Student: The target is a DUF6894 domain-containing protein from Aureimonas.

Target sequence: MRYYFNQIKGDGVVLDHEGSEHPDLAAALTEAVDAAREIMAVAVRSGWDISHEAFEVLDETHQVLARVPFSTVLSQREPSTKL

Starting nanobody, numbered sequentially along the chain: QVQLVESGGGPVEAGGSLRLSCAASGRDFDRYDVAWFRQAPGKEREFLSVLAYDGTAKSIADSVKGRFTMSRDPAKITVYLQMNGLKPEDTAVYYCAAESADGILVFGNPKSYDDWGQGTQVTVSS

In silico complex, binder last:
């Protein structure tokens, strides 16, 4: 199926006009996470924090299926619990 | 997290209309994505509609497209589901659900939502 990855910036949207083929939504979400990490890496090198941005993943009818906040793609460690 | 209370359900004749409300209590509800689901007897919870907290995204299930409309009040503390052209197959318990914008949200998956209301019964007679 074809999925579209729109980038939600605080005051605007960057539309994905072409989309990309993925076997299912889980595969599309994996790509969205990877793409967000790559975009954030470029931004960090230029001194920008864009963790407030997100991807919206859409289907071929342009209905939104999921949202992937950029803040979630970097935080892979659970909070520590102190005793 | 937020506490959610649905209201506005009840009996209605086929072809009729109802407006459901989802009232939230808790801090920062204006930063939550809100969805409507329903569950008919013996069926799995069915996704109906979602509205993103900032208005940038909305989605609606094909089964109710053109009949149901989701909206949010200007203060963003109440969410509505306007249901028109009701049919007997719309009979179900209707739930609102909410998830903070900080998490990955698969809009149609009930497991993506941490906060749920108790549900309101809608019964459509022929």
């Amino acid at each position: 199926m074809r999925y579209y990855f729109n980038q939600i910036k605080g005051d605007g949207v960057v539309l994905d006009h072409e989309g990309s083929e993925h076997p299912d939504l889980a595969a599309a979400l994996t790509e969205a996470v990877d793409a967000a990490r790559e975009i954030m890496a470029v931004a960090v090198r230029s001194g920008w924090d864009i963790s407030h941005e997100a991807f919206e993943v859409l289907d071929e009818t342009h209905q939104v299926l999921a949202r992937v906040p950029f803040s979630t793609v970097l935080s892979q460690r659970e909070p520590s619990t102190k005793l | 997290q937020v506490q959610l209370v649905e209201s506005g359900g009840g009996p209605v004749e086929a072809g009729g209309s109802l407006r459901l409300s989802c009232a939230a209590s808790g801090r920062d509800f204006d930063r939550y994505d809100v969805a409507w689901f329903r569950q008919a007897p013996g069926k799995e919870r069915e996704f109906l509609s979602v509205l993103a907290y900032d208005g940038t995204a909305k989605s609606i299930a094909d089964s109710v497209k053109g009949r149901f409309t989701m909206s949010r009040d200007p203060a963003k503390i109440t969410v509505y589901l306007q249901m028109n052209g009701l049919k007997p197959e719309d009979t179900a318990v209707y739930y609102c659900a909410a998830e903070s914008a900080d998490g990955i949200l698969v809009f149609g998956n009930p497991k993506s939502y941490d906060d749920w209301g108790q549900g309101t019964q809608v019964t459509v007679s022929s």

All structures and binding changes here are computed, not measured.

What does the first step, I104Q, do?

Tutor: Predicted affinity is lower. The binder's Ile104, in CDR3, rests against the target's Val68, and with glutamine the complex can no longer be modelled reliably. A polar amide probably suits that nonpolar surface poorly.

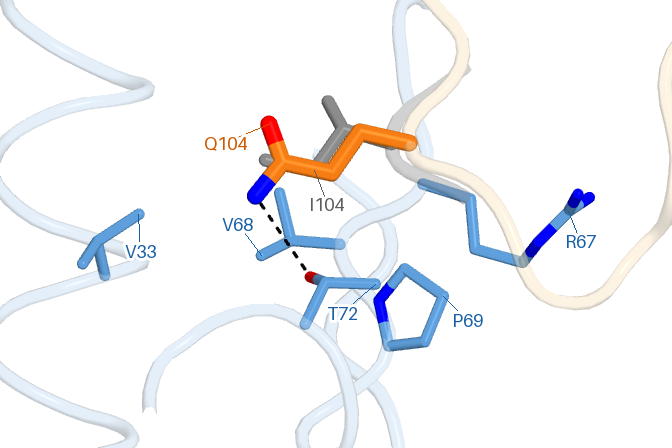
I104Q near the target's Val68, Pro69 and Thr72, with the old side chain gray, the new orange and target residues blue. Here and below, any dashes link polar atoms that lie close in one sampled model; some don't hold up in repeat predictions, and the text doesn't count them.

Student: And next door, L105F?

Tutor: Predicted affinity stays about level. Leucine and phenylalanine make the same backbone-to-backbone hydrogen bond with the target's Arg67, which needs no particular side chain. Contacts shift elsewhere without net benefit.

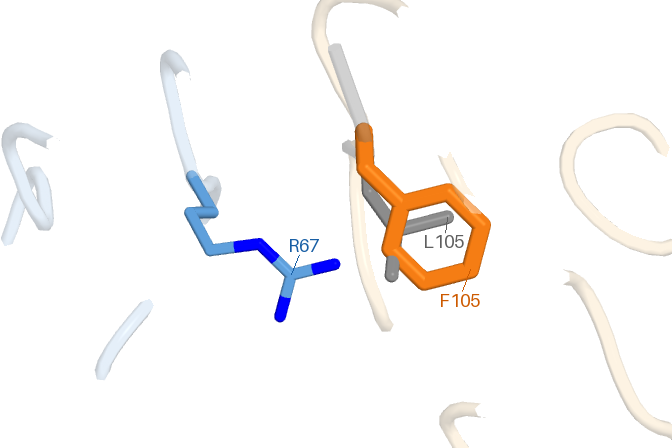
L105F beside the target's Arg67.

Student: How about D33T in CDR1?

Tutor: There is little change in predicted affinity. The binder's Asp33 forms a salt bridge with the target's Arg67, while threonine makes no lasting contact. This parent seems able to spare the bridge.

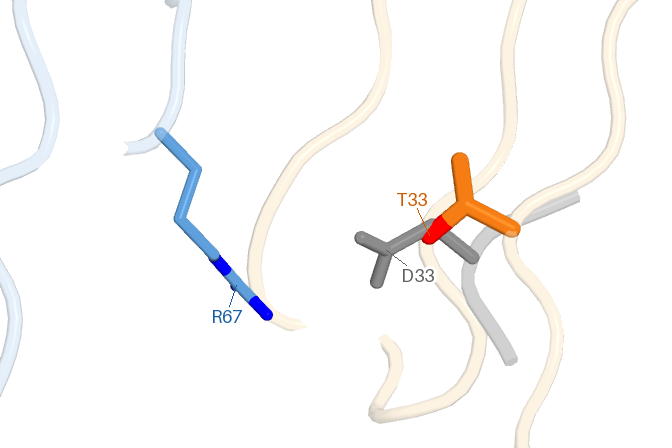
D33T and the target's Arg67.

Student: What about K58T in CDR2?

Tutor: It leaves predicted affinity much the same. Lysine only grazes the target's Val64, and threonine grazes Gln63 and Val64, so neither appears to contribute much.

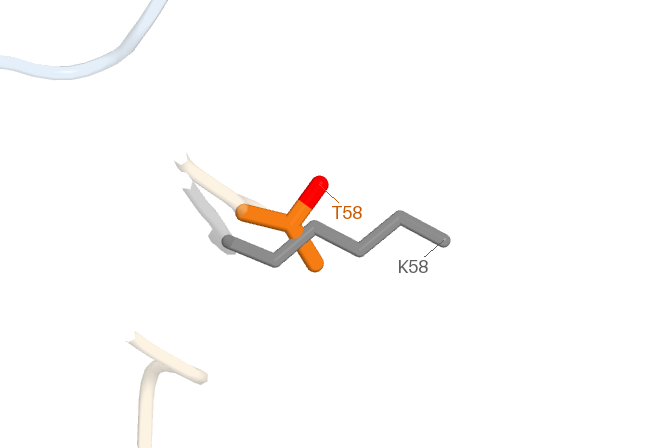
K58T, with no target residue close enough to draw.

Student: What happens with I104L?

Tutor: Predicted affinity holds steady. Leucine lies against the target's Val68 as isoleucine does, and the binder's Phe107 adds contact with target Ala66. Unlike glutamine, leucine keeps the site hydrophobic, which may explain the tolerance.

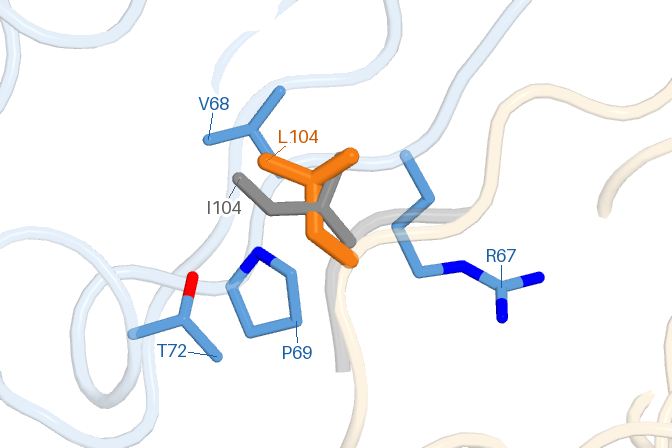
I104L near the target's Val68, Pro69 and Thr72.

Student: And I104Q+V106I?

Tutor: The pair has lower predicted affinity. The parent's Ile104 contacts target Val68, and its Val106 sits loosely by target Leu25, Leu29, Leu65 and Ala66, but the variant's placement is uncertain. I104Q does that alone, so we learn only that V106I fails to rescue it.

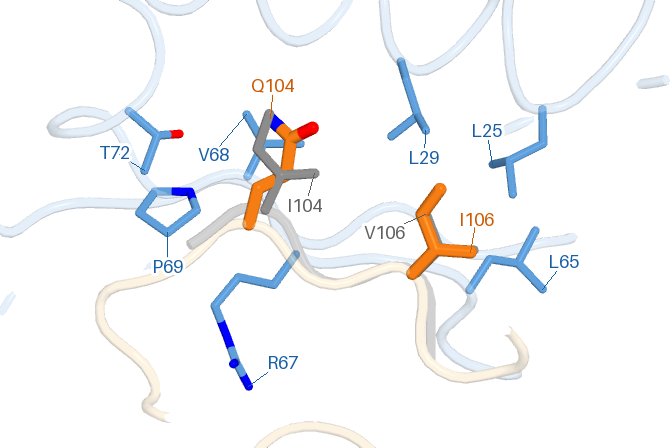
I104Q+V106I with the target's Leu25, Leu29, Leu65 and Val68.

Student: What does G103E do in CDR3?

Tutor: Predicted affinity is much higher, and this becomes the parent. Glutamate, like glycine, only skims the target's Arg67, Pro69 and Thr72. The binder's Phe107 gains contact with target Ala66, while CDR2 loses contacts with target Glu56 and Val64. These changes don't explain so large a gain. Glutamate might stiffen the loop or complement Arg67's charge from a distance, but no salt bridge appears.

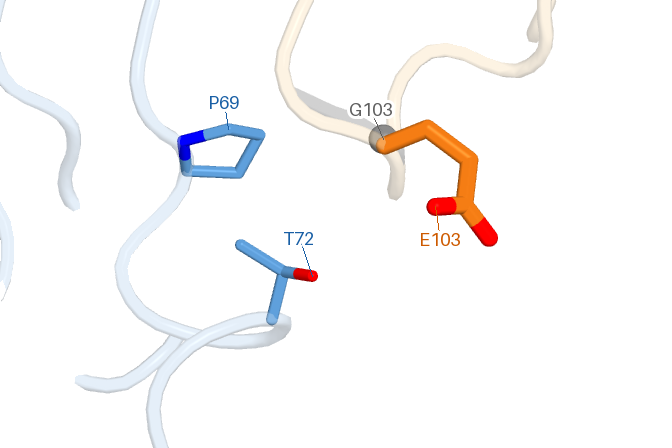
G103E near the target's Pro69 and Thr72.

Student: With Glu103 in place, what about I104P?

Tutor: This lowers predicted affinity. Ile104 now touches the target's Val68 and Thr72, whereas proline touches Pro69 and Thr72. The binder's Phe107 also loses target Ala66, and new polar contacts elsewhere don't compensate. Reaching Val68, as isoleucine and leucine do, may matter here, and proline also constrains the backbone.

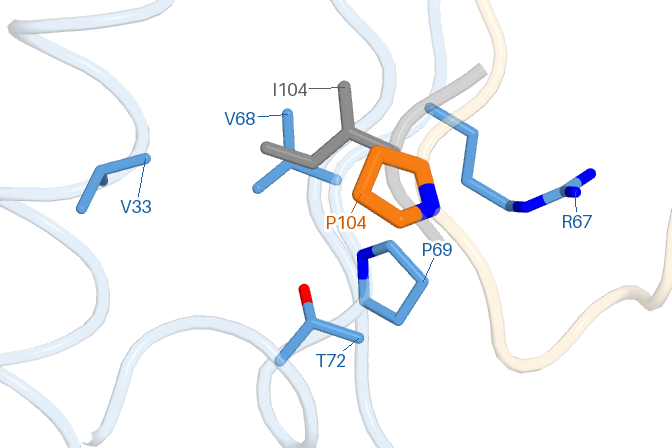
I104P near the target's Val68, Pro69 and Thr72.

Student: And V106K?

Tutor: Predicted affinity is far lower, and no dependable binding arrangement emerges. Valine only lightly touches the target's Leu25, Leu29, Leu65 and Ala66, but all are nonpolar. Putting a charge among them is probably costly.

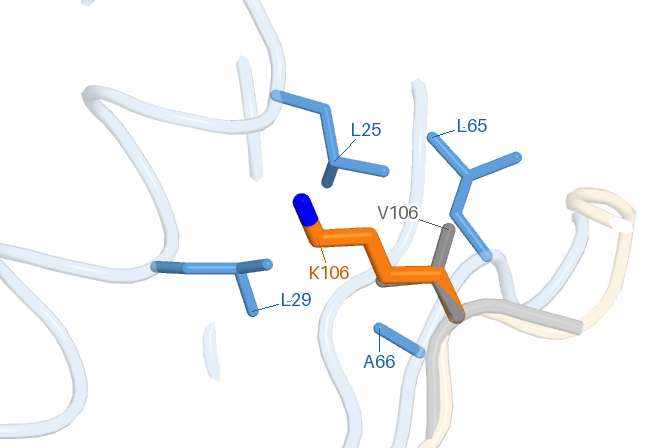
V106K facing the target's Leu25, Leu29, Leu65 and Ala66.

Student: How does L105V fare?

Tutor: Its predicted affinity roughly matches the parent's. Valine keeps the backbone hydrogen bond to the target's Arg67. CDR2 picks up contacts with target Arg67 and Val64, to no clear advantage.

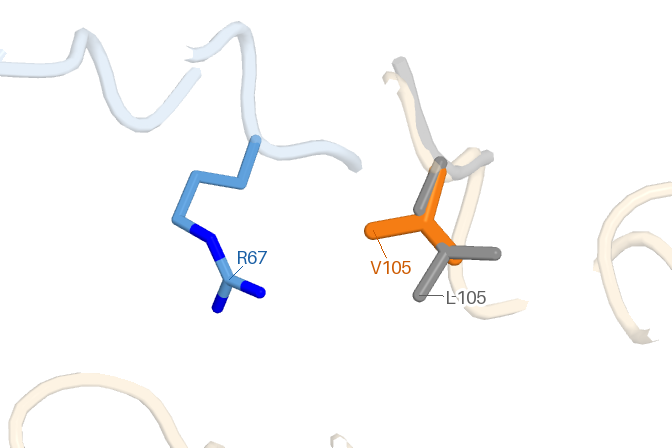
L105V beside the target's Arg67.

Student: What about D33E?

Tutor: Predicted affinity is essentially unchanged. The longer acid preserves the salt bridge to the target's Arg67, so either length seems to fit. A new bridge from binder Lys58 to target Glu56 brings no evident gain.

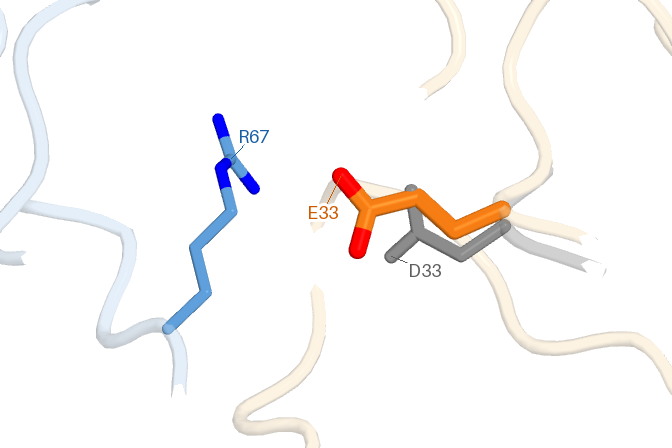
D33E and the target's Arg67.

Student: And A101I in CDR3?

Tutor: Again, predicted affinity hardly moves. Alanine's backbone hydrogen-bonds to the target's Arg67, while isoleucine merely brushes Arg67 and Pro69. The binder's Ile104 and Phe107 each lose a contact and its Lys58 bridges to target Glu56, so the changes may cancel.

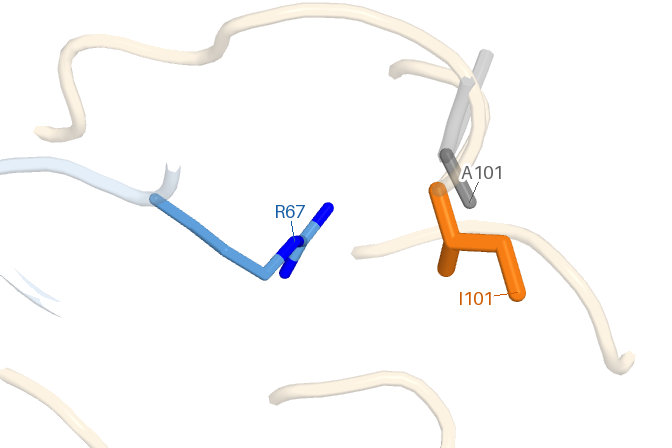
A101I near the target's Arg67.

Student: What comes of T56I+L105G?

Tutor: Together they give higher predicted affinity, and both carry forward. In CDR2, the binder's Thr56 grazes target Glu56, whereas Ile56 grazes Val13. Gly105 keeps leucine's backbone bond to target Arg67. The binder's Ala57 now rests on target Val64, and its Lys58 forms a backbone-to-backbone hydrogen bond with that same valine. This closer fit may outweigh binder Asp54 approaching the like-charged target Glu56. Neither substitution appears alone, so the credit can't be divided.

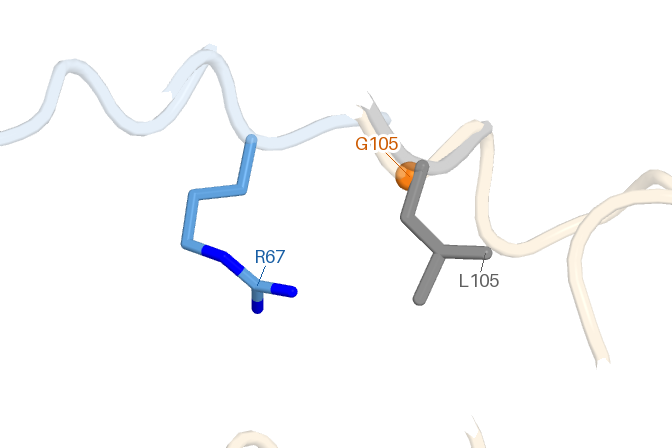
The L105G part of this step, beside the target's Arg67.

Student: Then E103K+G105L?

Tutor: Predicted affinity comes out lower. Lys103 skims the target's Arg67 and Pro69 but, unlike glutamate, misses Thr72, and Leu105 retains the backbone bond to Arg67. The binder's Ala57 and Lys58 lose their hold on target Val64, although CDR2 gains contacts with target Ile8 and Glu56. A positive charge near Arg67, the restored leucine, or both could be responsible.

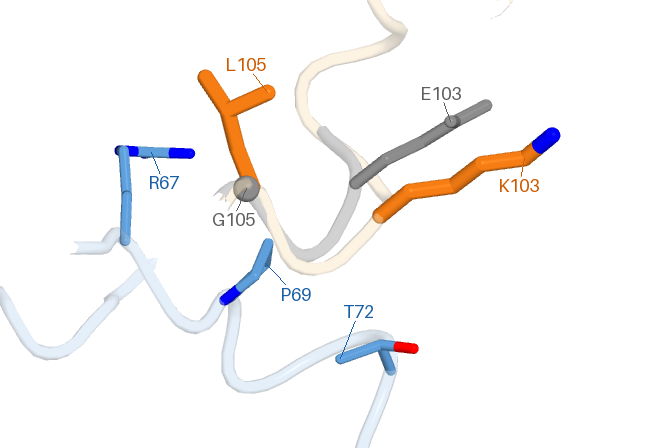
E103K+G105L near the target's Arg67, Pro69 and Thr72.

Student: What about A52R+G105Q?

Tutor: Here predicted affinity is much lower. The binder's Ala52, in CDR2, hardly reaches target Glu56. Arginine forms a salt bridge with it but also presses against the target's positive Arg67. Gln105 keeps the backbone bond to Arg67, yet binder Ala57 and Lys58 again lose target Val64. Crowding and repulsion are plausible causes, though glutamine's share is unknown.

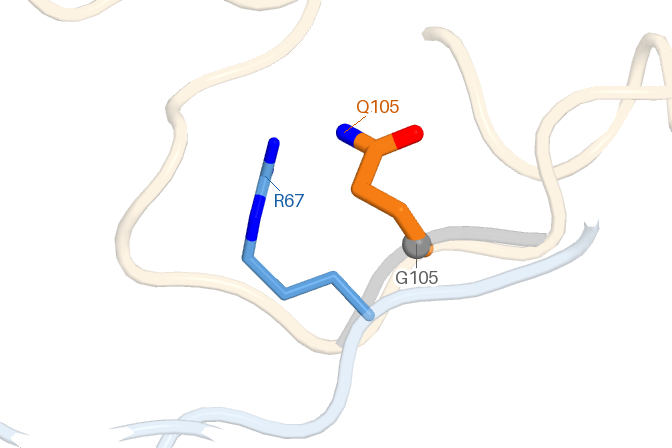
The G105Q part of this step, beside the target's Arg67.

Student: And G108R in CDR3?

Tutor: It yields higher predicted affinity and joins the parent. Glycine lightly touches the target's Leu65, and arginine lightly touches both Gln63 and Leu65. The binder's Ser59 gains a hydrogen bond to target Gln63, so the benefit may be indirect.

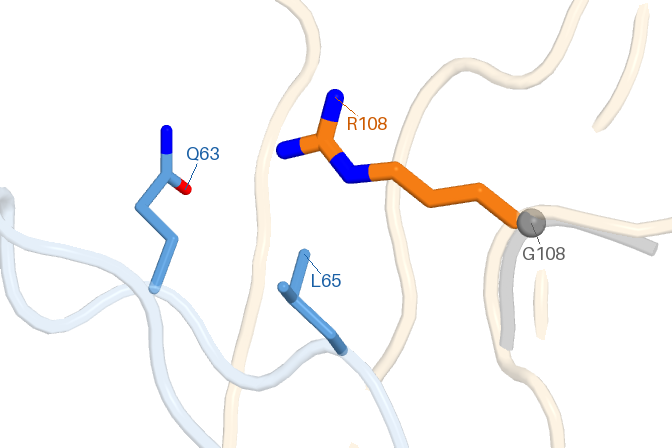
G108R near the target's Gln63 and Leu65.

Student: What does D33Q do?

Tutor: Predicted affinity is lower. Aspartate's salt bridge to the target's Arg67 gives way to a glancing contact from neutral glutamine. Since threonine is tolerated in the starting design, lost charge may not be the whole story. The bridge may count for more in this parent, or glutamine may fit less well.

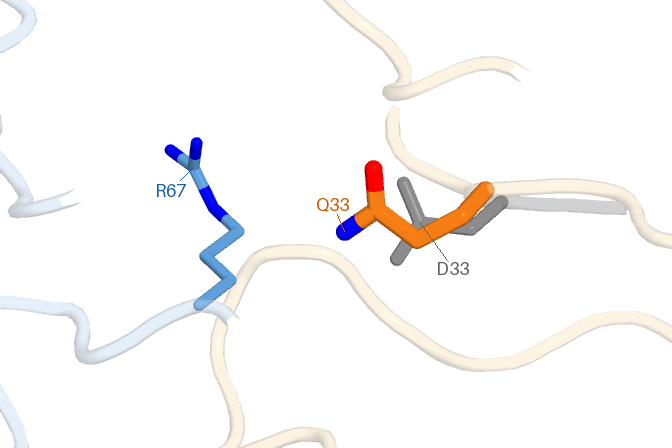
D33Q and the target's Arg67.

Student: Which design is best overall?

Tutor: The one carrying T56I+G103E+L105G+G108R. Its predicted affinity is much higher than at the start, and its interface is modelled with confidence.

Its sequence is: QVQLVESGGGPVEAGGSLRLSCAASGRDFDRYDVAWFRQAPGKEREFLSVLAYDGIAKSIADSVKGRFTMSRDPAKITVYLQMNGLKPEDTAVYYCAAESADEIGVFRNPKSYDDWGQGTQVTVSS

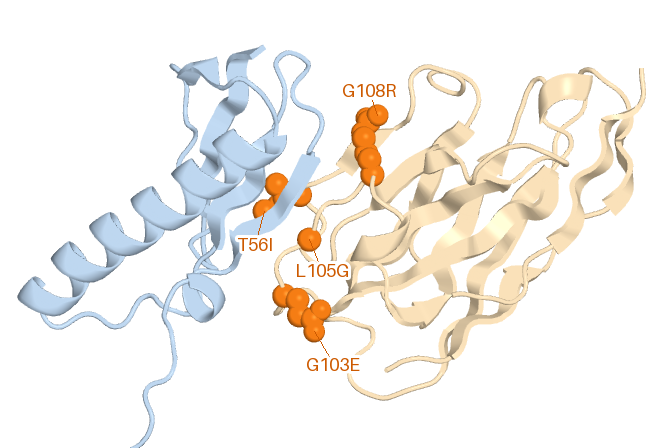
The final complex, with the target pale blue, the binder pale orange and side chains that differ from the start as orange spheres.

Student: So what does this target want from a binder?

Tutor: The predictions favor backbone pairing along the target's stretch from Gln63 to Arg67. The binder's Gly105 bonds to Arg67, Phe107 to Leu65, and Lys58 to Val64. Phe107 also lays its aromatic side chain across target residues 64 to 67, although no step tests a replacement. Binder Ala57, Ser59 and Ile60 secure the Gln63 and Val64 end, while Tyr53 and Asp33 meet Arg67.

For the binder's side chains, the predictions favor an aliphatic residue at 104, nonpolar valine at 106, glutamate at 103, arginine at 108 and an acid at 33. Position 105 accepts several side chains, with glycine favored in combination with Ile56. They disfavor glutamine or proline at 104, glutamine at 33, and especially lysine at 106, facing the target's leucines. Positive charges near target Arg67, from binder position 52 or 103, also look risky, though that evidence comes only from paired substitutions.